The site on this YhcH/YjgK/YiaL family protein poses a problem of mixed chemistry. It is built largely from strands, with acidic and basic side chains lying among a few nonpolar ones, so a binder must cover the greasy parts while compensating any polar groups it takes out of water.

Target sequence: MIADSIKHITLYRGMQPYLDTAIDFLLKTDLSTLPDGKTVIDGDHVFVNVMEADLREAEGATFEYHKKYADLQINITGGEYWECTLSGETAEEYSEERDCGLMTGTPTCTGTLGNGRFTVFFPMEYHKPSCINGDCTHVRKAVIKIEVS

Starting nanobody (VHH): QLQLVESGGGLVQAGGSLRLSCTASGRTANMGWFRQGPGKEREFVASIGWYGGTTYYADSVKGRFTISRDNAKNTLYLQMNSLKSEDTAVYYCAKLGYASGWEFLQHPPFYDVWGKGTRVTVSS

Structure prediction before any mutation:
Amino acid sequence: MIADSIKHITLYRGMQPYLDTAIDFLLKTDLSTLPDGKTVIDGDHVFVNVMEADLREAEGATFEYHKKYADLQINITGGEYWECTLSGETAEEYSEERDCGLMTGTPTCTGTLGNGRFTVFFPMEYHKPSCINGDCTHVRKAVIKIEVS
Amino acid sequence: QLQLVESGGGLVQAGGSLRLSCTASGRTANMGWFRQGPGKEREFVASIGWYGGTTYYADSVKGRFTISRDNAKNTLYLQMNSLKSEDTAVYYCAKLGYASGWEFLQHPPFYDVWGKGTRVTVSS
Repeated sequence: MIADSIKHITLYRGMQPYLDTAIDFLLKTDLSTLPDGKTVIDGDHVFVNVMEADLREAEGATFEYHKKYADLQINITGGEYWECTLSGETAEEYSEERDCGLMTGTPTCTGTLGNGRFTVFFPMEYHKPSCINGDCTHVRKAVIKIEVS
Repeated sequence: QLQLVESGGGLVQAGGSLRLSCTASGRTANMGWFRQGPGKEREFVASIGWYGGTTYYADSVKGRFTISRDNAKNTLYLQMNSLKSEDTAVYYCAKLGYASGWEFLQHPPFYDVWGKGTRVTVSS
């Protein structure tokens, strides 16, 4: 898992080829100009989903995980709270079609987005994004899907 | 606590039209319509984003159904045209709790607030 500022994002070059593609995209693109929905960056290897989200209560919400894609998450407006864990109990079995499974568990790492902060959640890292952060209950966010398999 | 109330269901002949409404008690971002037919799992029908510019449809309703919203009234709509007997179901509106991609808009567990449903019956 990576949690850092966009100002430091070049420190993470050379880890994965498609992560490099995502870093280059972020350095050259004003995310506020992207339309809602899917934007292709490199075929099915790298793409970005832009959505508005009503934030949820962290307590009682499930964690998710992926097997094919890493998630690079960044808020365009607002600042959400997120949680991460590496262990838990299955809440929904992994679906290959959606590249997603759901888990319950206790967070071992937490933080906030906004102000240029980003996270990368790699495959099999259980993450709970889009949670209420103080008075922040709504965000516009980008999720870059990065193939790592 | 956010509440969603559907209306506009009823009995209609095949080939006919109906318009469903869903009034929310507060602001919502991404909203969806789902339906559950007799003996079937709840399935995705359509979704819409905050400004109403981004819409997604299940293949089975594409071209026949139109999702829309009026943000001033906190109201979500589903215009259903060219109705078929296969469209008979209880229709639910729902608010998305998590948003990371369009593939998640079709999956009921990602919706955290649901209406109680409105029944649509399409007769032959």

Every structure here is predicted, and every verdict on binding is computed from those structures rather than measured. Numbering runs sequentially along each chain and follows no antibody scheme. All replacements are in the binder, each made on the running best.

## Y98->S/E103->D

Both positions lie in CDR3. Y98 rests against target R56, E64, P129 and S130 and hydrogen-bonds to E64, while E103 only grazes target N49. Incorporating Y98->S/E103->D is predicted to reduce affinity. No reliable pose emerges, and the starting design stays. Loss of the ring is the likelier cause, though the two replacements are not separated here.

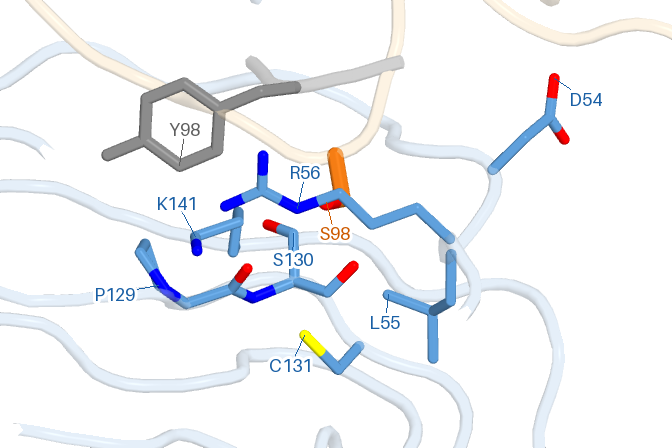
Y98->S, overlaid on the earlier pose, with the old side chain gray, the new one orange and target residues, including R56, P129 and S130, blue. Dashes in these pictures mark polar contacts in a single prediction; the discussion ignores those that don't recur across predictions.

## Y56->A

Y56, at the end of CDR2, brushes target G37 and K38. Y56->A is worth a look, because it improves predicted binding, and it becomes the running best. The alanine makes no lasting contact, but binder Y51 gains a hydrogen bond to target E52. Removing a bulky, little-used ring may let CDR2 settle more comfortably.

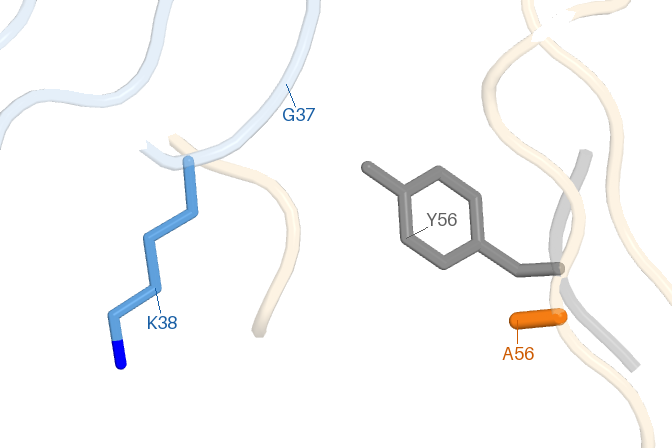
Y56->A beside target G37 and K38.

## G97->E

G97, early in CDR3, lightly touches target D54 and R56. With G97->E in place, the modelled target is engaged far less well than by the running best. The variant has no dependable pose, and glycine stays. A carboxylate near target D54 may be repelled, or the loop may need the small size and backbone freedom of glycine.

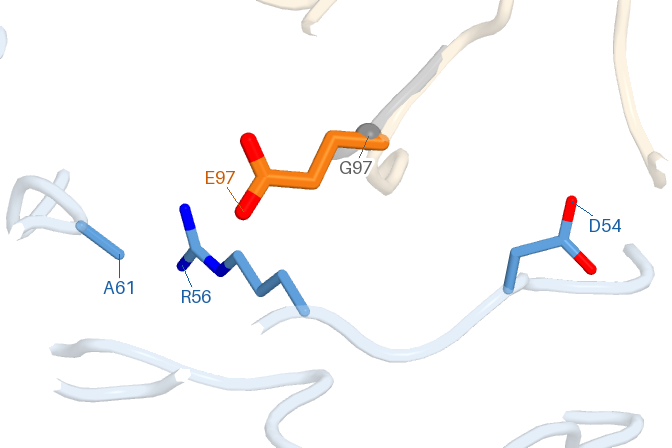
G97->E beside target D54, R56 and A61.

## G101->S

G101, midway along CDR3, skims target N49 and M51. Incorporating G101->S is expected to boost affinity, and it is carried forward. The serine only grazes target F47 and N49, but other contacts shift: binder Y98 gains a hydrogen bond to target Q73 and packing against S130, while binder S100 loses its bond to target E64. The benefit is probably indirect, with a less flexible residue reshaping the loop.

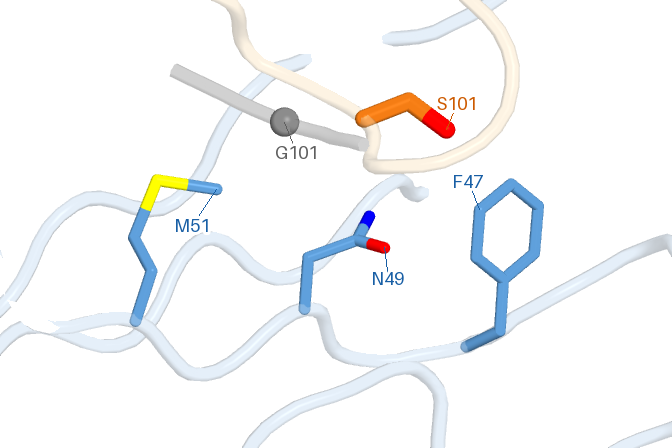
G101->S beside target F47, N49 and M51.

## Y51->S

In CDR2, Y51 lies against target D36 and E52 and hydrogen-bonds to the latter. Y51->S deserves a look, because it leaves predicted binding about where it was. Serine keeps only a glancing contact with target D36, so the tyrosine's interactions appear dispensable, perhaps because an exposed hydrogen bond gains little over one to water. The running best keeps Y51.

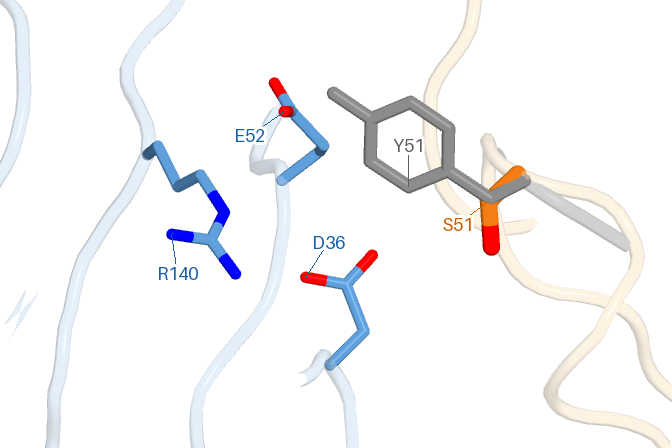
Y51->S beside target D36, E52 and R140.

## P109->Y

P109, late in CDR3, just reaches target E92 and L102. With P109->Y in place, predicted engagement is far worse than for the running best, and the variant is dropped. Tyrosine does pack against both residues, but binder R27 loses its salt bridge to target E52, and binder Y51 its hydrogen bond there. Accommodating the large ring may tilt the nanobody away from contacts made by its other loops.

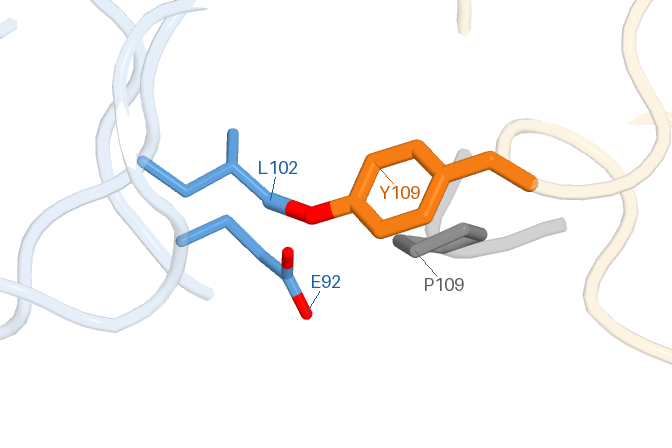
P109->Y beside target E92 and L102.

## S101->N

S101 makes only faint contact with target F47 and N49. Incorporating S101->N should leave computed affinity essentially unaltered, so serine stays. Asparagine leans on target F47, while binder W102 loses its packing and hydrogen bond at target V50. The gain and losses may cancel, and either small polar residue seems acceptable here.

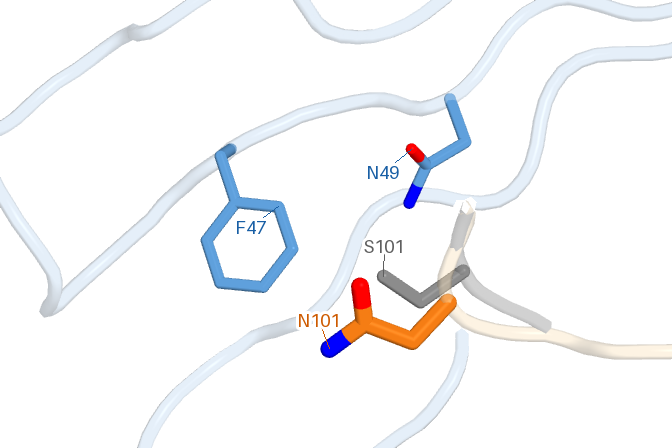
S101->N beside target F47 and N49.

## S100->L

S100 in CDR3 has a backbone hydrogen bond with target N49, and both touches and hydrogen-bonds to target K145. S100->L merits attention, because it severely impairs predicted binding. No credible pose is found, and serine is retained. Leucine has no hydroxyl to offer the lysine and probably forces nonpolar bulk into a tight, charged spot.

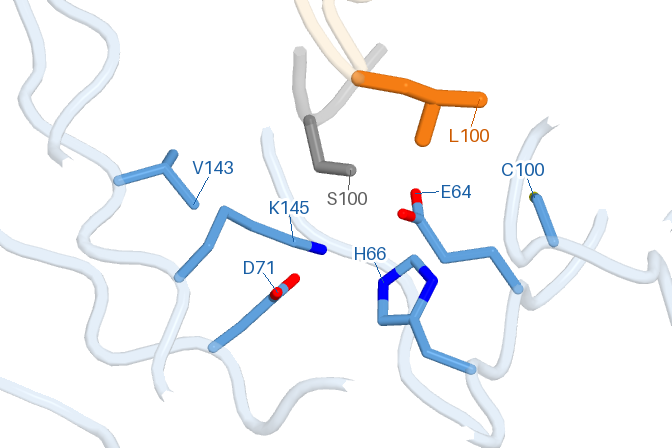
S100->L among target E64, H66, D71, V143 and K145.

## Y98->S

Y98, now replaced on its own, sits against target R56, E64, P129 and S130 and hydrogen-bonds to Q73. With Y98->S in place, the target is predicted to be held far more weakly than by the running best. Serine bonds to target E64, but the ring's packing is gone, and binder S100 loses its bonds to target N49 and K145. Tyrosine, which stays, appears both to fill this site and to position the loop.

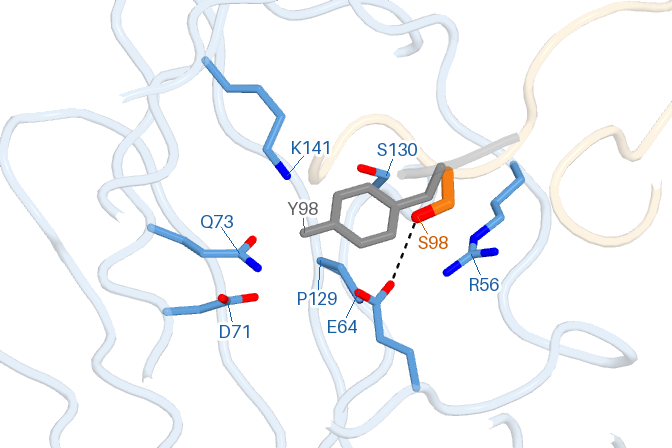
Y98->S among target R56, E64, Q73, P129 and S130.

## A99->Y

A99, next along CDR3, is in marginal contact with target M51. Incorporating A99->Y is predicted to reduce affinity sharply, so alanine is kept. There is no trustworthy pose to inspect, but crowding against the target strand is plausible. A residue with little contact does not necessarily have room to grow.

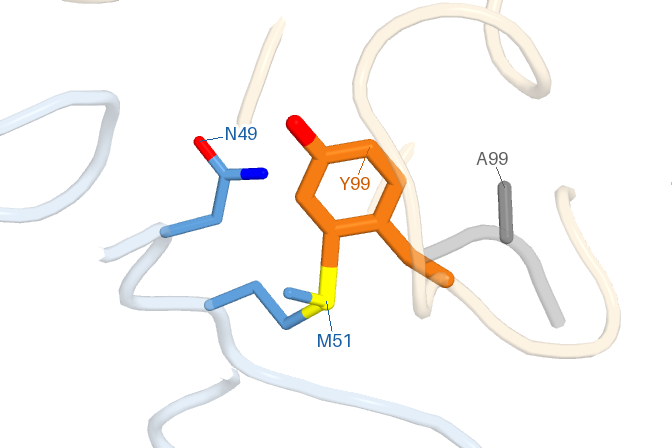
A99->Y beside target N49 and M51.

## Y98->H/S101->N

Y98 covers target R56, E64, P129 and S130 and bonds to Q73, while S101 brushes target F47 and N49. Y98->H/S101->N is worth examining, because it impairs modelled binding, and neither replacement is kept. Histidine touches target R56 and bonds to E64 but gives up P129, S130 and Q73; asparagine bonds to target N49. Since S101->N alone is about neutral, the smaller ring probably accounts for the loss.

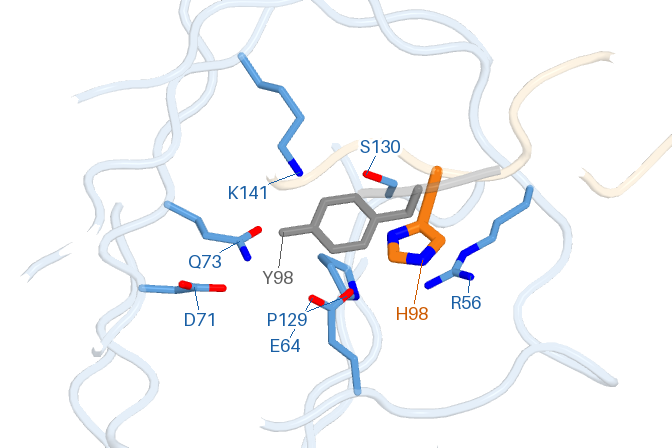
Y98->H among target R56, E64, Q73, P129 and S130.

## F104->L/P109->L

In CDR3, F104 lies on the target's helical E97 and R98, and P109 grazes target E92 and L102. With F104->L/P109->L in place, the target is predicted to be engaged better than by the running best, and both are carried forward. L104 keeps contact with target R98, and L109 packs against target E92 and L102. Binder T54 and W102 also gain hydrogen bonds to the target backbone, at D36 and G37 respectively. Leucine at 109 may fill the space without the disruption tyrosine causes, though this pair cannot apportion the credit.

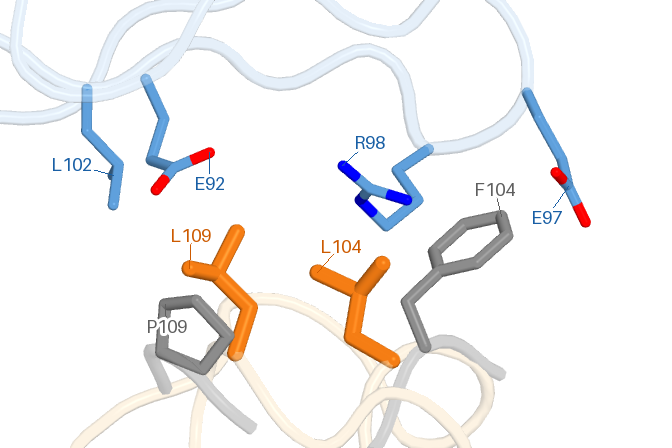
F104->L/P109->L beside target E92, E97, R98 and L102.

## W102->N

W102, in the middle of CDR3, spreads over target G37, N49, V50 and M51. It hydrogen-bonds to the main chain of G37 and V50 and has a backbone bond with N49. Incorporating W102->N is expected to cut affinity greatly, so tryptophan remains. Asparagine manages only a bond to target N49, and binder Y98 and S100 lose their bonds to target Q73 and K145. The broad indole likely anchors this whole stretch.

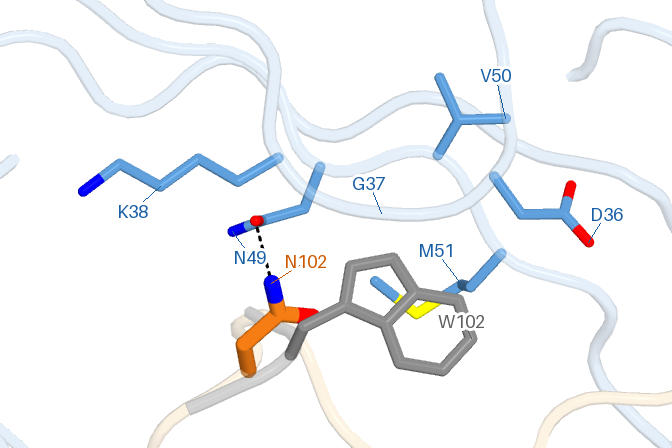
W102->N among target G37, N49, V50 and M51.

## H107->P

H107, further along CDR3, leans on target R98. H107->P is worth a look, because it badly impairs predicted binding. The variant cannot be placed with confidence, and histidine stays. Proline removes the imidazole and the backbone NH and restricts the main chain, so a distorted loop may matter as much as the lost contact.

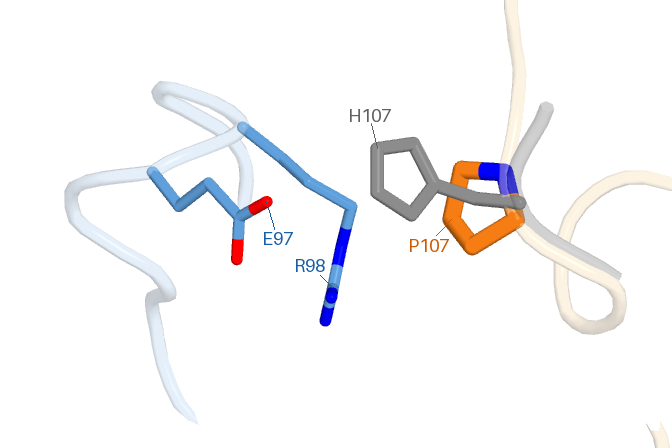
H107->P, overlaid on the earlier pose, beside target E97 and R98.

## L109->A

L109 nestles against target E92 and L102. With L109->A in place, computed engagement is worse than for the running best, which keeps its leucine. Alanine scarcely reaches either residue, and no contacts are lost elsewhere. That points to a real contribution from the leucine side chain, presumably through nonpolar contact with target L102 and the methylenes of E92.

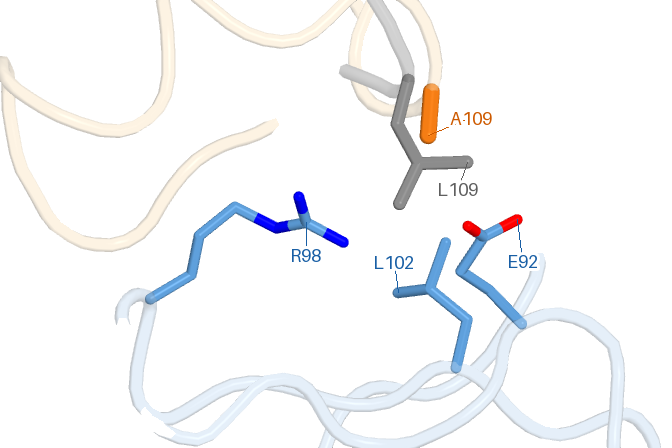
L109->A beside target E92, R98 and L102.

## L104->Y

L104 rests on target R98. Incorporating L104->Y is predicted to lower affinity steeply, and it is set aside. Tyrosine moves onto target C100, while hydrogen bonds from binder T54, S100 and W102 to target D36, K145 and N49, respectively, disappear. Binder S100 finds other partners, evidently without making up the loss. Phenylalanine serves here in earlier designs, so the hydroxyl's added length and polarity may be the trouble more than the ring itself.

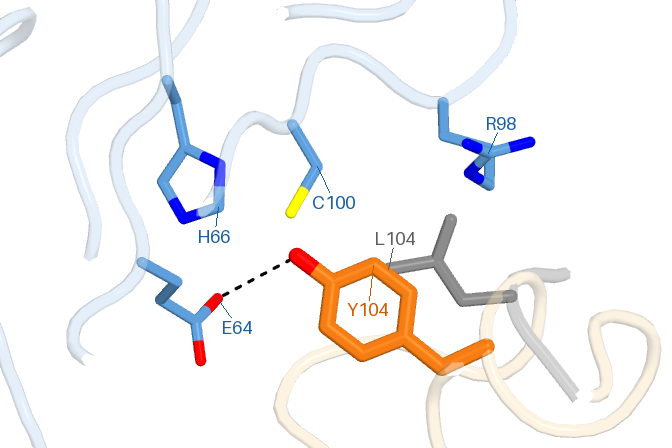
L104->Y among target E64, H66, R98 and C100.

## L96->A/L109->A

L96, at the base of CDR3, skims target M51, and L109 sits against target E92 and L102. L96->A/L109->A deserves a look, because it weakens predicted binding, and the running best stands. A96 has no persistent contact, A109 hardly reaches its neighbours, and binder E103 loses a salt bridge to target K38. L109->A alone already carries a cost, so the part played by L96 is unresolved.

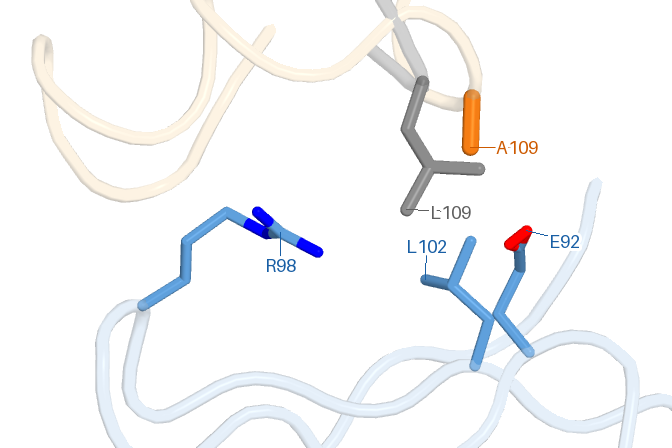
L109->A, from the paired variant, beside target E92, R98 and L102.

## What the predictions favor

The best design overall carries Y56->A/G101->S/F104->L/P109->L. Its predicted binding is far better than that of the start, and its interface is modelled with confidence.

Final sequence: QLQLVESGGGLVQAGGSLRLSCTASGRTANMGWFRQGPGKEREFVASIGWYGGTTAYADSVKGRFTISRDNAKNTLYLQMNSLKSEDTAVYYCAKLGYASSWELLQHPLFYDVWGKGTRVTVSS

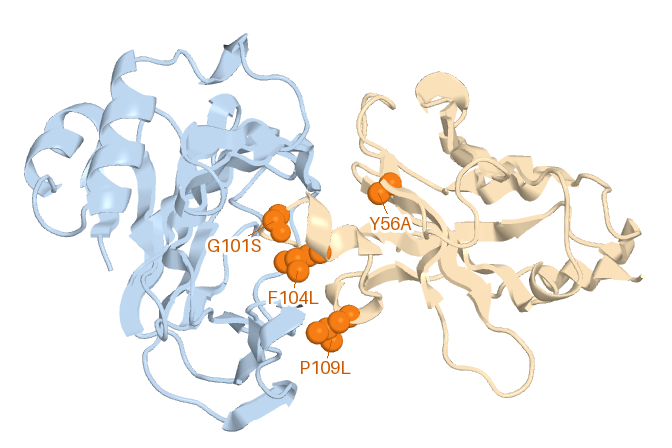
The final complex, with the target pale blue, the binder pale orange and side chains that differ from the start as orange spheres.

The predictions favor an interface carried by CDR3, with two aromatic anchors: binder Y98 against target R56, E64, P129 and S130, and binder W102 across target G37 and N49 to M51. Around them they favor small residues: glycine at 97, alanine at 99, serine at 100 to bond with target K145, and serine or asparagine at 101. Further along, binder L104 and H107 cover target R98, and a medium-sized aliphatic residue at 109 suits target E92 and L102, where alanine seems too short and tyrosine too large.

Outside CDR3, binder R27, A29, N30 and W50 gather around target E52, though no variant tests them. Binder position 51 tolerates serine, and alanine is preferred to tyrosine at 56. The models argue against shrinking either aromatic anchor, adding bulk at 97, 99 or 100, placing proline at 107, or putting tyrosine at 104 or 109, where a new local contact comes with lost bonds elsewhere.